Changing a nanobody against a bacterial DUF2922 domain-containing protein

The target was a bacterial DUF2922 domain-containing protein: MAKSLEMTFQTEMGKQTKLSVDSPKEPIDQAAVKAAMEQIIAASAFDGNGGDLVSAKGARLVERNVTDYELV

The starting nanobody, numbered sequentially along its chain, was: QWQLVESGGGLVQAGGSLRLSCTASGFTVSSVMTGWYRQTAGNEREWVAFILTAGMPLYADSVKGRFTISRDNAKNTVYLQMNSLKPEDTAVYYCAANLPGYRGYHHWGQGTPVTVSS

A model of the two together, with the target as the first chain:
């Protein structure tokens, strides 16, 4: 199953927004993720609900597993 | 002093593909965050995809799974492969870089128009 790195930011108006990377390189290097989030904030390129991104709230590695049931 | 030149735009049918190119001069594309915005008539530019200095790609939700950003450091070029194009992808596509010392300001190319017809 494909994994995603979800990075959560706080915006100027106190809202949260997420940016995700599919199939991130593993193992996750926490320092590299922190550096990436700082670069994203400094660029001021990724407006979310509530203005520019102002701080990193956190990051998580997410794996979604799906089982489909056939309903006959 | 530094320059970004976009190419590869054009007219394409819905469901089709295009590859945009952005060649940089005056700086190395791997040393900064580089990527793409697009703009439709009467609207603000919206970010589409960016590649970080370490190579991590980022995509807007509207293009995930359809667009792929890549970087060729030997050619100092960033590419946007656009697959499964939809009429709502019609826009002028701009290459952009966030150069050091330019907080809140992105250097932009001239733009390359993309039209997706139904």
């Amino acid at each position: 199953m494909a994994k995603s790195l979800e990075m959560t930011f706080q915006t100027e108006m106190g809202k949260q927004t997420k940016l995700s990377v599919d199939s991130p390189k593993e193992p996750i290097d926490q320092a590299a993720v922190k550096a990436a989030m700082e670069q994203i904030i400094a660029a001021s390129a990724f407006d979310g609900n509530g203005g520019d991104l102002v701080s990193a709230k956190g990051a998580r590695l997410v794996e979604r597993n799906v089982t489909d049931y056939e309903l006959v | 002093q530094w320059q970004l030149v976009e190419s590869g735009g054009g007219l394409v049918q819905a469901g089709g593909s295009l590859r945009l190119s952005c060649t940089a001069s005056g700086f190395t594309v791997s040393s900064v965050m580089t990527g793409w915005y697009r703009q439709t008539a009467g609207n603000e530019r919206e970010w589409v995809a960016f590649i970080l200095t370490a190579g991590m790609p980022l995509y807007a939700d509207s293009v995930k799974g359809r667009f792929t950003i890549s970087r060729d450091n030997a050619k100092n070029t960033v590419y946007l492969q656009m697959n499964s194009l939809k009429p709502e992808d019609t826009a002028v596509y701009y290459c952009a870089a966030n150069l050091p010392g330019y907080r809140g300001y992105h250097h932009w190319g001239q733009g390359t128009p993309v039209t997706v017809s139904s």

Every structure and binding outcome here was predicted by a model, and none was measured.

The first mutant changed the binder at M33→T, L52→D and L58→Q, and the predicted effect was strongly negative. In the starting design, our baseline, these side chains lay against target A36, Q39, I40, A43 and F46. The mutant could not be placed reliably on the target. Polar and charged groups probably suited this largely nonpolar patch poorly, though no single change could be blamed.

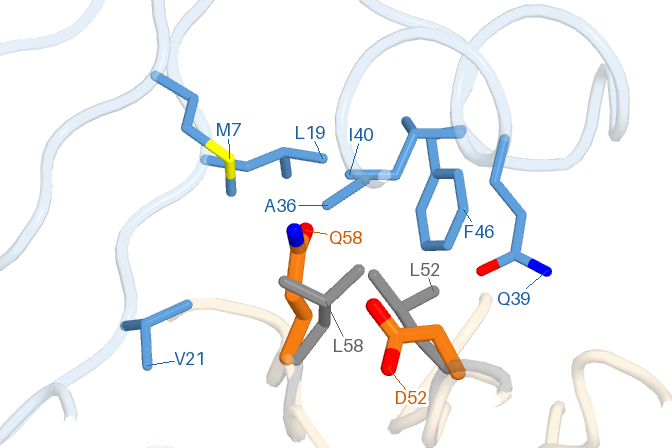
L58→Q and L52→D are overlaid on the earlier pose near target A36, Q39, I40 and F46, with old side chains gray, new ones orange and target residues blue. Each close-up shows one of several predicted models, with close polar atoms joined by dashes; the text counts only contacts that most of the models share.

Back on the starting design, P57→T was computed to be favorable. Proline and threonine both only grazed target V21, but the neighboring binder residue, M56, gained a contact with target M7. Removing the proline ring may have let the loop settle differently. This mutant became the baseline.

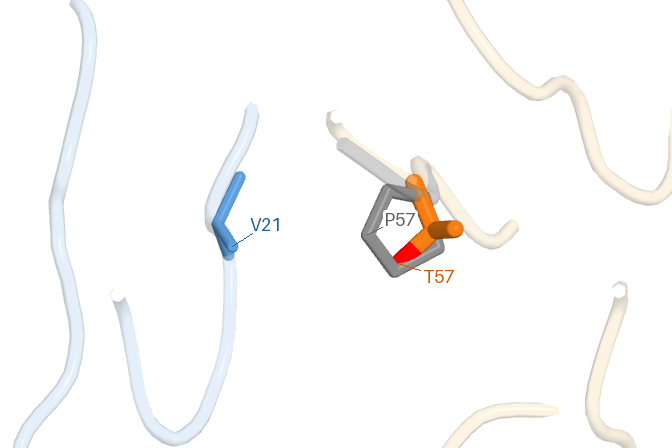
P57→T is shown beside target V21.

Next came N98→I with L99→I, a pair that was superior by the score. Binder N98 had touched target A43 and hydrogen-bonded to its backbone; isoleucine gave up the bond and kept the packing. Position 99 had no lasting target contact either way. A nonpolar side chain may suit the alanine's methyl group, but the changes were not separated. Both were carried forward.

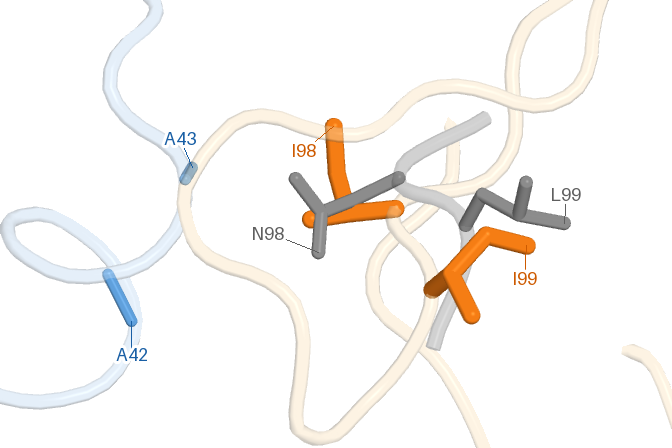
N98→I and L99→I appear with target A42 and A43.

With H106→Y, the predicted effect was about neutral. The histidine had brushed target A43 and A45, whereas tyrosine rested on A43 and hydrogen-bonded to its backbone. Binder R103 also reached target A42. However, binder M33, W47 and K64 lost contacts with target F46, L19 and S20, respectively. Gains and losses may have canceled, and the baseline stayed.

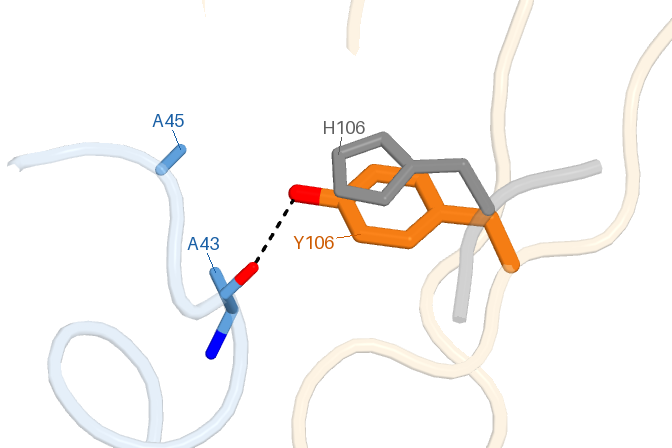
H106→Y is shown with target A43 and A45.

Combining M56→I with G104→L was computed to be unfavorable. Methionine had spanned target M7, V21 and A36, while the shorter, branched isoleucine reached only V21. Leucine lost the glycine's light contact with target A42 through S44, and binder R103 lost its packing against target S44 and its salt bridge to target D52. Either site could account for the decline, and neither change was kept.

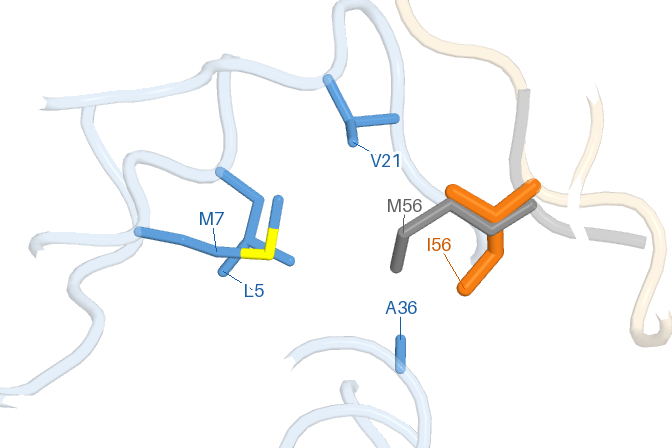
M56→I is drawn among target L5, M7, V21 and A36.

The mutant carrying F50→D and G104→Y was far inferior by the score. Binder F50 had leaned on target A45 and F46, and aspartate held no stable contact there. The tyrosine merely skimmed target A43. Trading an aromatic ring for a charge beside nonpolar residues was a plausible cost, although losing the glycine may also have mattered.

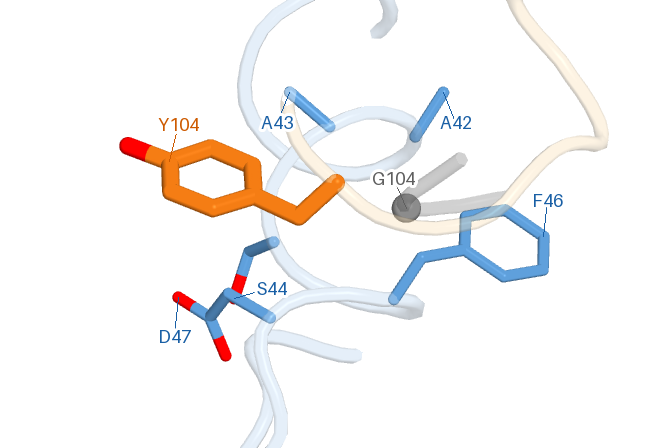
G104→Y appears near target A42, A43 and S44.

For M33→L with T57→M, the predicted effect was negative. Binder M33 had reached target Q39, A43 and F46, but leucine retained only Q39. Position 57 still made just a glancing contact with target V21. That suggested the long, flexible methionine fitted better at 33, without isolating it as the cause.

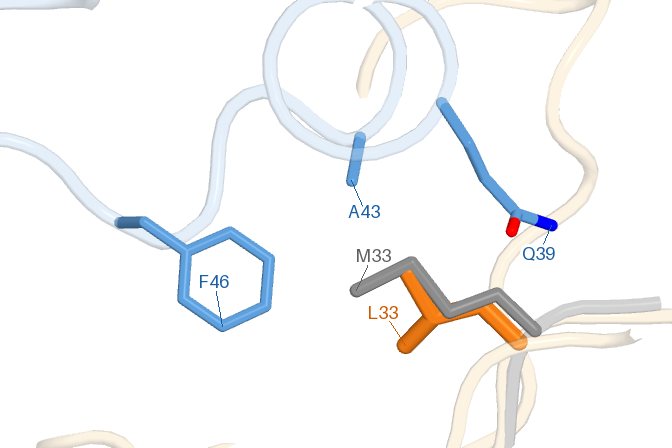
M33→L is shown with target Q39, A43 and F46.

Together, T28→P, T53→V and H106→Y came out about level by the score and were not kept. Position 28 made no regular target contact. Valine at 53 lost the hydroxyl's hydrogen bond to target Q39 but preserved the backbone bond and the packing. Tyrosine again engaged target A43, with the same surrounding gains and losses as when it was tried alone.

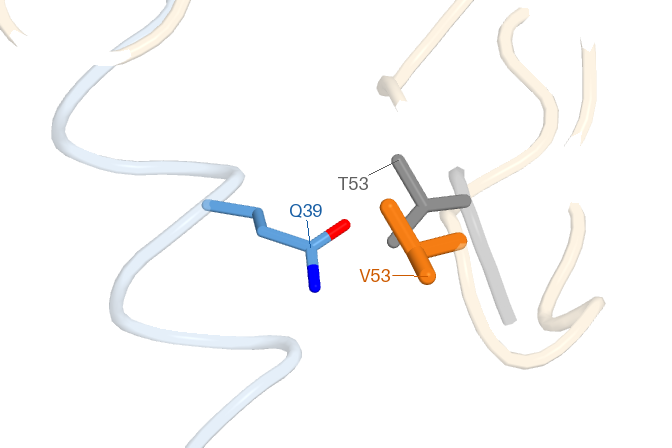
T53→V is drawn beside target Q39.

L52→I with G104→E was computed to be highly unfavorable. Binder L52 had fitted against A36, Q39 and I40 on the target's helix, and isoleucine missed I40. The glutamate found no steady partner. Binder F50 also left target A45, while binder L58 picked up target F46. Branching at 52 may have spoiled the fit, or the loop may have needed glycine's flexibility at 104.

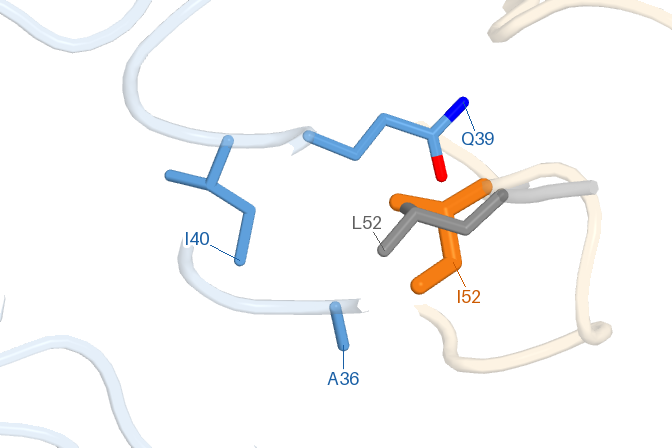
L52→I appears against target A36, Q39 and I40.

The predicted effect of T57→W, R103→I and G104→M was strongly negative. Binder R103 had hydrogen-bonded to the backbones of target I41 and L53, lain against target S44 and formed a salt bridge with target D52. Isoleucine, with no charge or side-chain donor, kept none of this. The new tryptophan and methionine made only faint contacts, and packing shifted around binder F50, M56 and L58. Losing the arginine probably explained part of the drop.

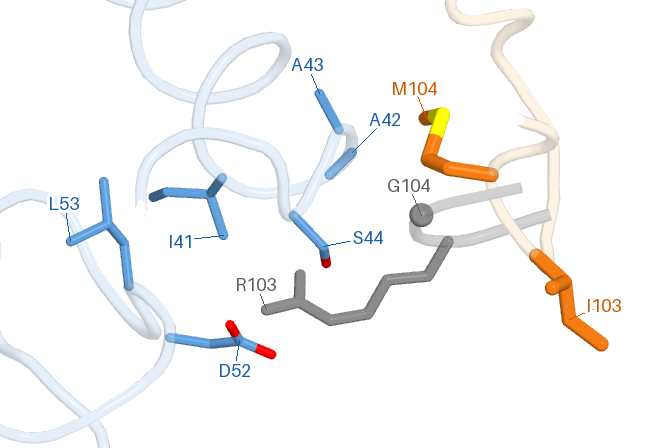
R103→I and G104→M are shown with target I41, A43, S44, D52 and L53.

On its own, R103→L was inferior by the score. Leucine only grazed target S44, and the hydrogen bonds and salt bridge disappeared. A new contact between binder L58 and target F46 did not compensate. This single change suggested that this part of the target preferred a long, positively charged hydrogen-bond donor, and the baseline kept its arginine.

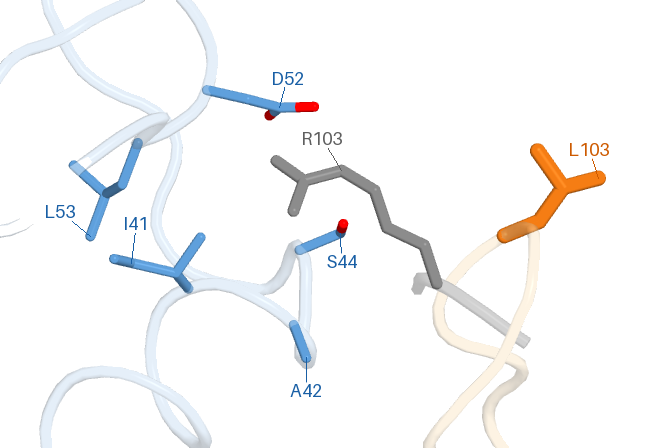
R103→L is drawn near target I41, S44, D52 and L53.

T53→V with G55→D was computed to be roughly neutral, so the baseline stood. Valine retained the backbone bond to target Q39 and spread its packing to target A35 and A36, while the aspartate had no consistent partner. Nearby contacts were reshuffled, with binder M56, for example, exchanging target M7 for L5 and A32. Again, the hydroxyl at 53 seemed dispensable.

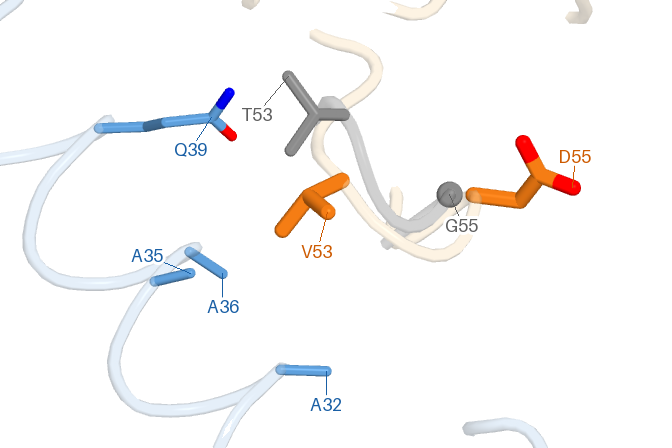
T53→V and G55→D appear near target A35, A36 and Q39, with the old binder overlaid on the new pose.

Then came I98→V, Y102→R and H106→Y, and the predicted effect was positive. Valine stayed against target A43, position 102 had no settled contact before or after, and Y106 rested on A43 and bonded to its backbone. Binder W47 traded target L19 for A45, binder R103 gained target A42, and binder K64 lost its bond to target S20. Since H106→Y alone had been neutral, the benefit presumably required at least one of its companions. All three entered the baseline.

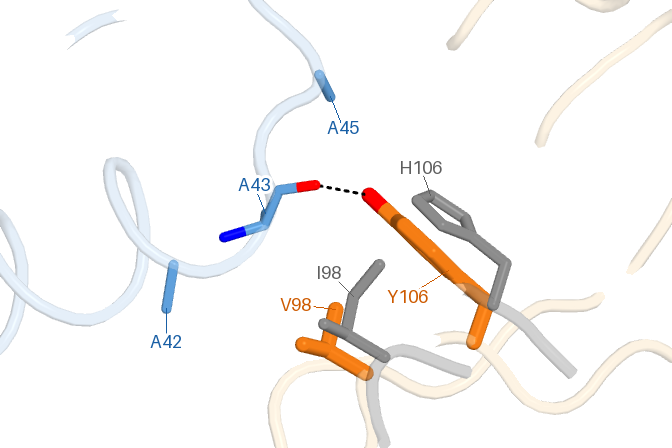
H106→Y and I98→V are shown with target A42, A43 and A45.

Against that baseline, the mutant with V32→I, T53→V and Y106→H was inferior by the score. Position 32 remained uninvolved, and V53 still held target Q39. Histidine, though, lost the backbone bond to target A43 and scarcely reached that residue, while binder W47 left target A45. Because T53→V had been tolerated before, losing the tyrosine was a likely cause, though V32→I could not be excluded.

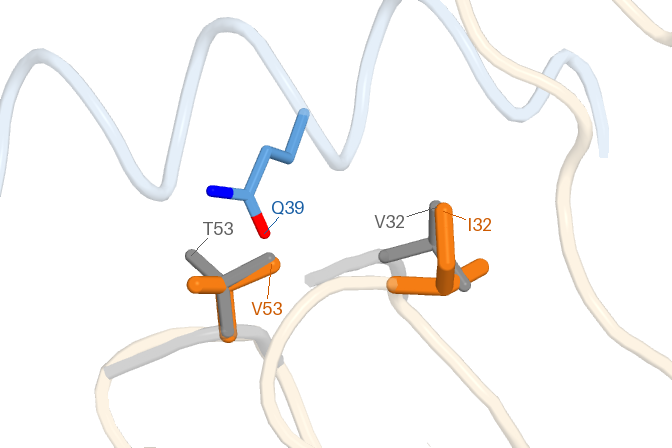
T53→V and V32→I are drawn with target Q39.

A mutant combining L58→V, R103→Y and Y106→W was computed to be very unfavorable. The shorter valine kept only a light touch on target I40, where leucine had packed. Tyrosine at 103 lay against target A42 and S44 but lacked the arginine's bond to the backbone of target L53. Tryptophan preserved the bond to target A43 and added contact with A45, so the contacts pointed more toward binder positions 58 and 103.

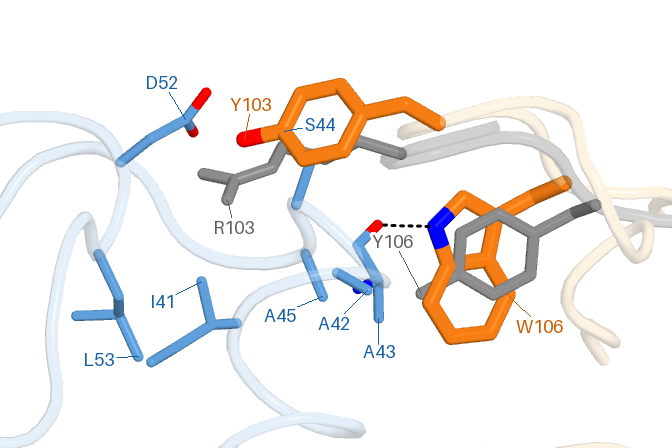
R103→Y and Y106→W appear with target A42, A43, S44, A45 and L53.

Pairing M33→V with Y106→M had a negative predicted effect. Valine reached target Q39 but no longer A43. Methionine at 106 still touched target A43, without the tyrosine's hydrogen bond. Binder F50 gained contact with that alanine, but binder W47 and L52 lost target A45 and Q39, respectively. Either change may have loosened the fit around the end of the target's helix.

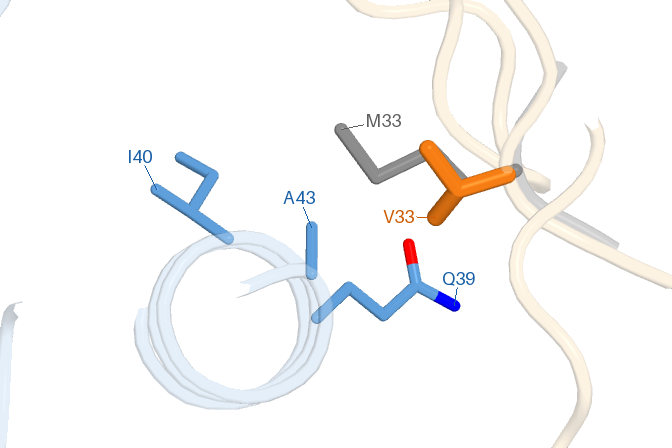
M33→V is shown near target Q39, I40 and A43.

The single change L52→Q was far inferior by the score. Glutamine retained target A36 but lost Q39 and I40, and binder F50 replaced binder M33 against target A43. Although similar in size to leucine, glutamine ends in a polar amide, which was probably costly to bury against this face of the helix.

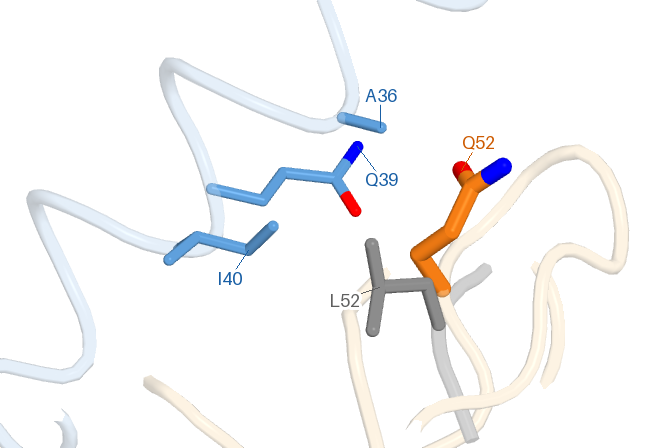
L52→Q is drawn against target A36, Q39 and I40.

T28→P alone had essentially no predicted effect and was not adopted. Neither threonine nor proline made a persistent target contact, consistent with a position outside the interface.

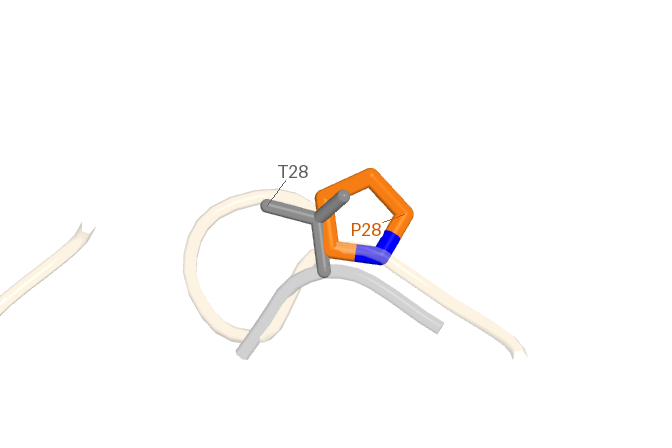
T28→P is shown with no target residue close enough to draw.

The best design overall carried P57→T, N98→V, L99→I, Y102→R and H106→Y. It was far superior to the start by the score, and its interface was predicted with moderate confidence. Its sequence was: QWQLVESGGGLVQAGGSLRLSCTASGFTVSSVMTGWYRQTAGNEREWVAFILTAGMTLYADSVKGRFTISRDNAKNTVYLQMNSLKPEDTAVYYCAAVIPGRRGYYHWGQGTPVTVSS

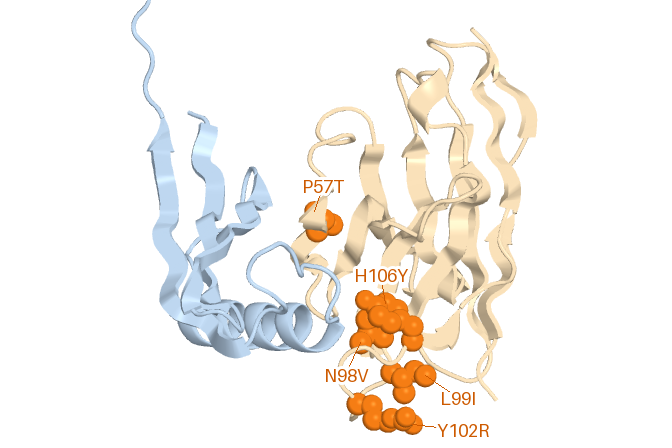
The whole final complex shows the target in pale blue and the binder in pale orange, with side chains that differ from the start as orange spheres.

So what did this target want from a binder? The predictions favored a nonpolar surface covering the target's helix and its neighbors. Binder L52 and L58 lay against target I40, binder W47 and F50 against target A45 and F46, and the binder's long methionines at 33 and 56 bridged several residues. The clearest evidence was for leucine at 52; the others were changed only in combinations or, for W47, never. Position 53 held target Q39 through a backbone bond and accepted threonine or valine.

Around the end of the helix, the predictions favored a binder with arginine at 103, bonding to the target's backbone, and with a small nonpolar residue at 98 and tyrosine at 106 against target A43, although that tyrosine brought no gain alone. They argued against polar or charged replacements in the nonpolar patch, shorter branched residues in place of the methionines, and removing the arginine. Glycine also looked safest at 104, since every mutant that replaced it fared worse, though each carried other changes too.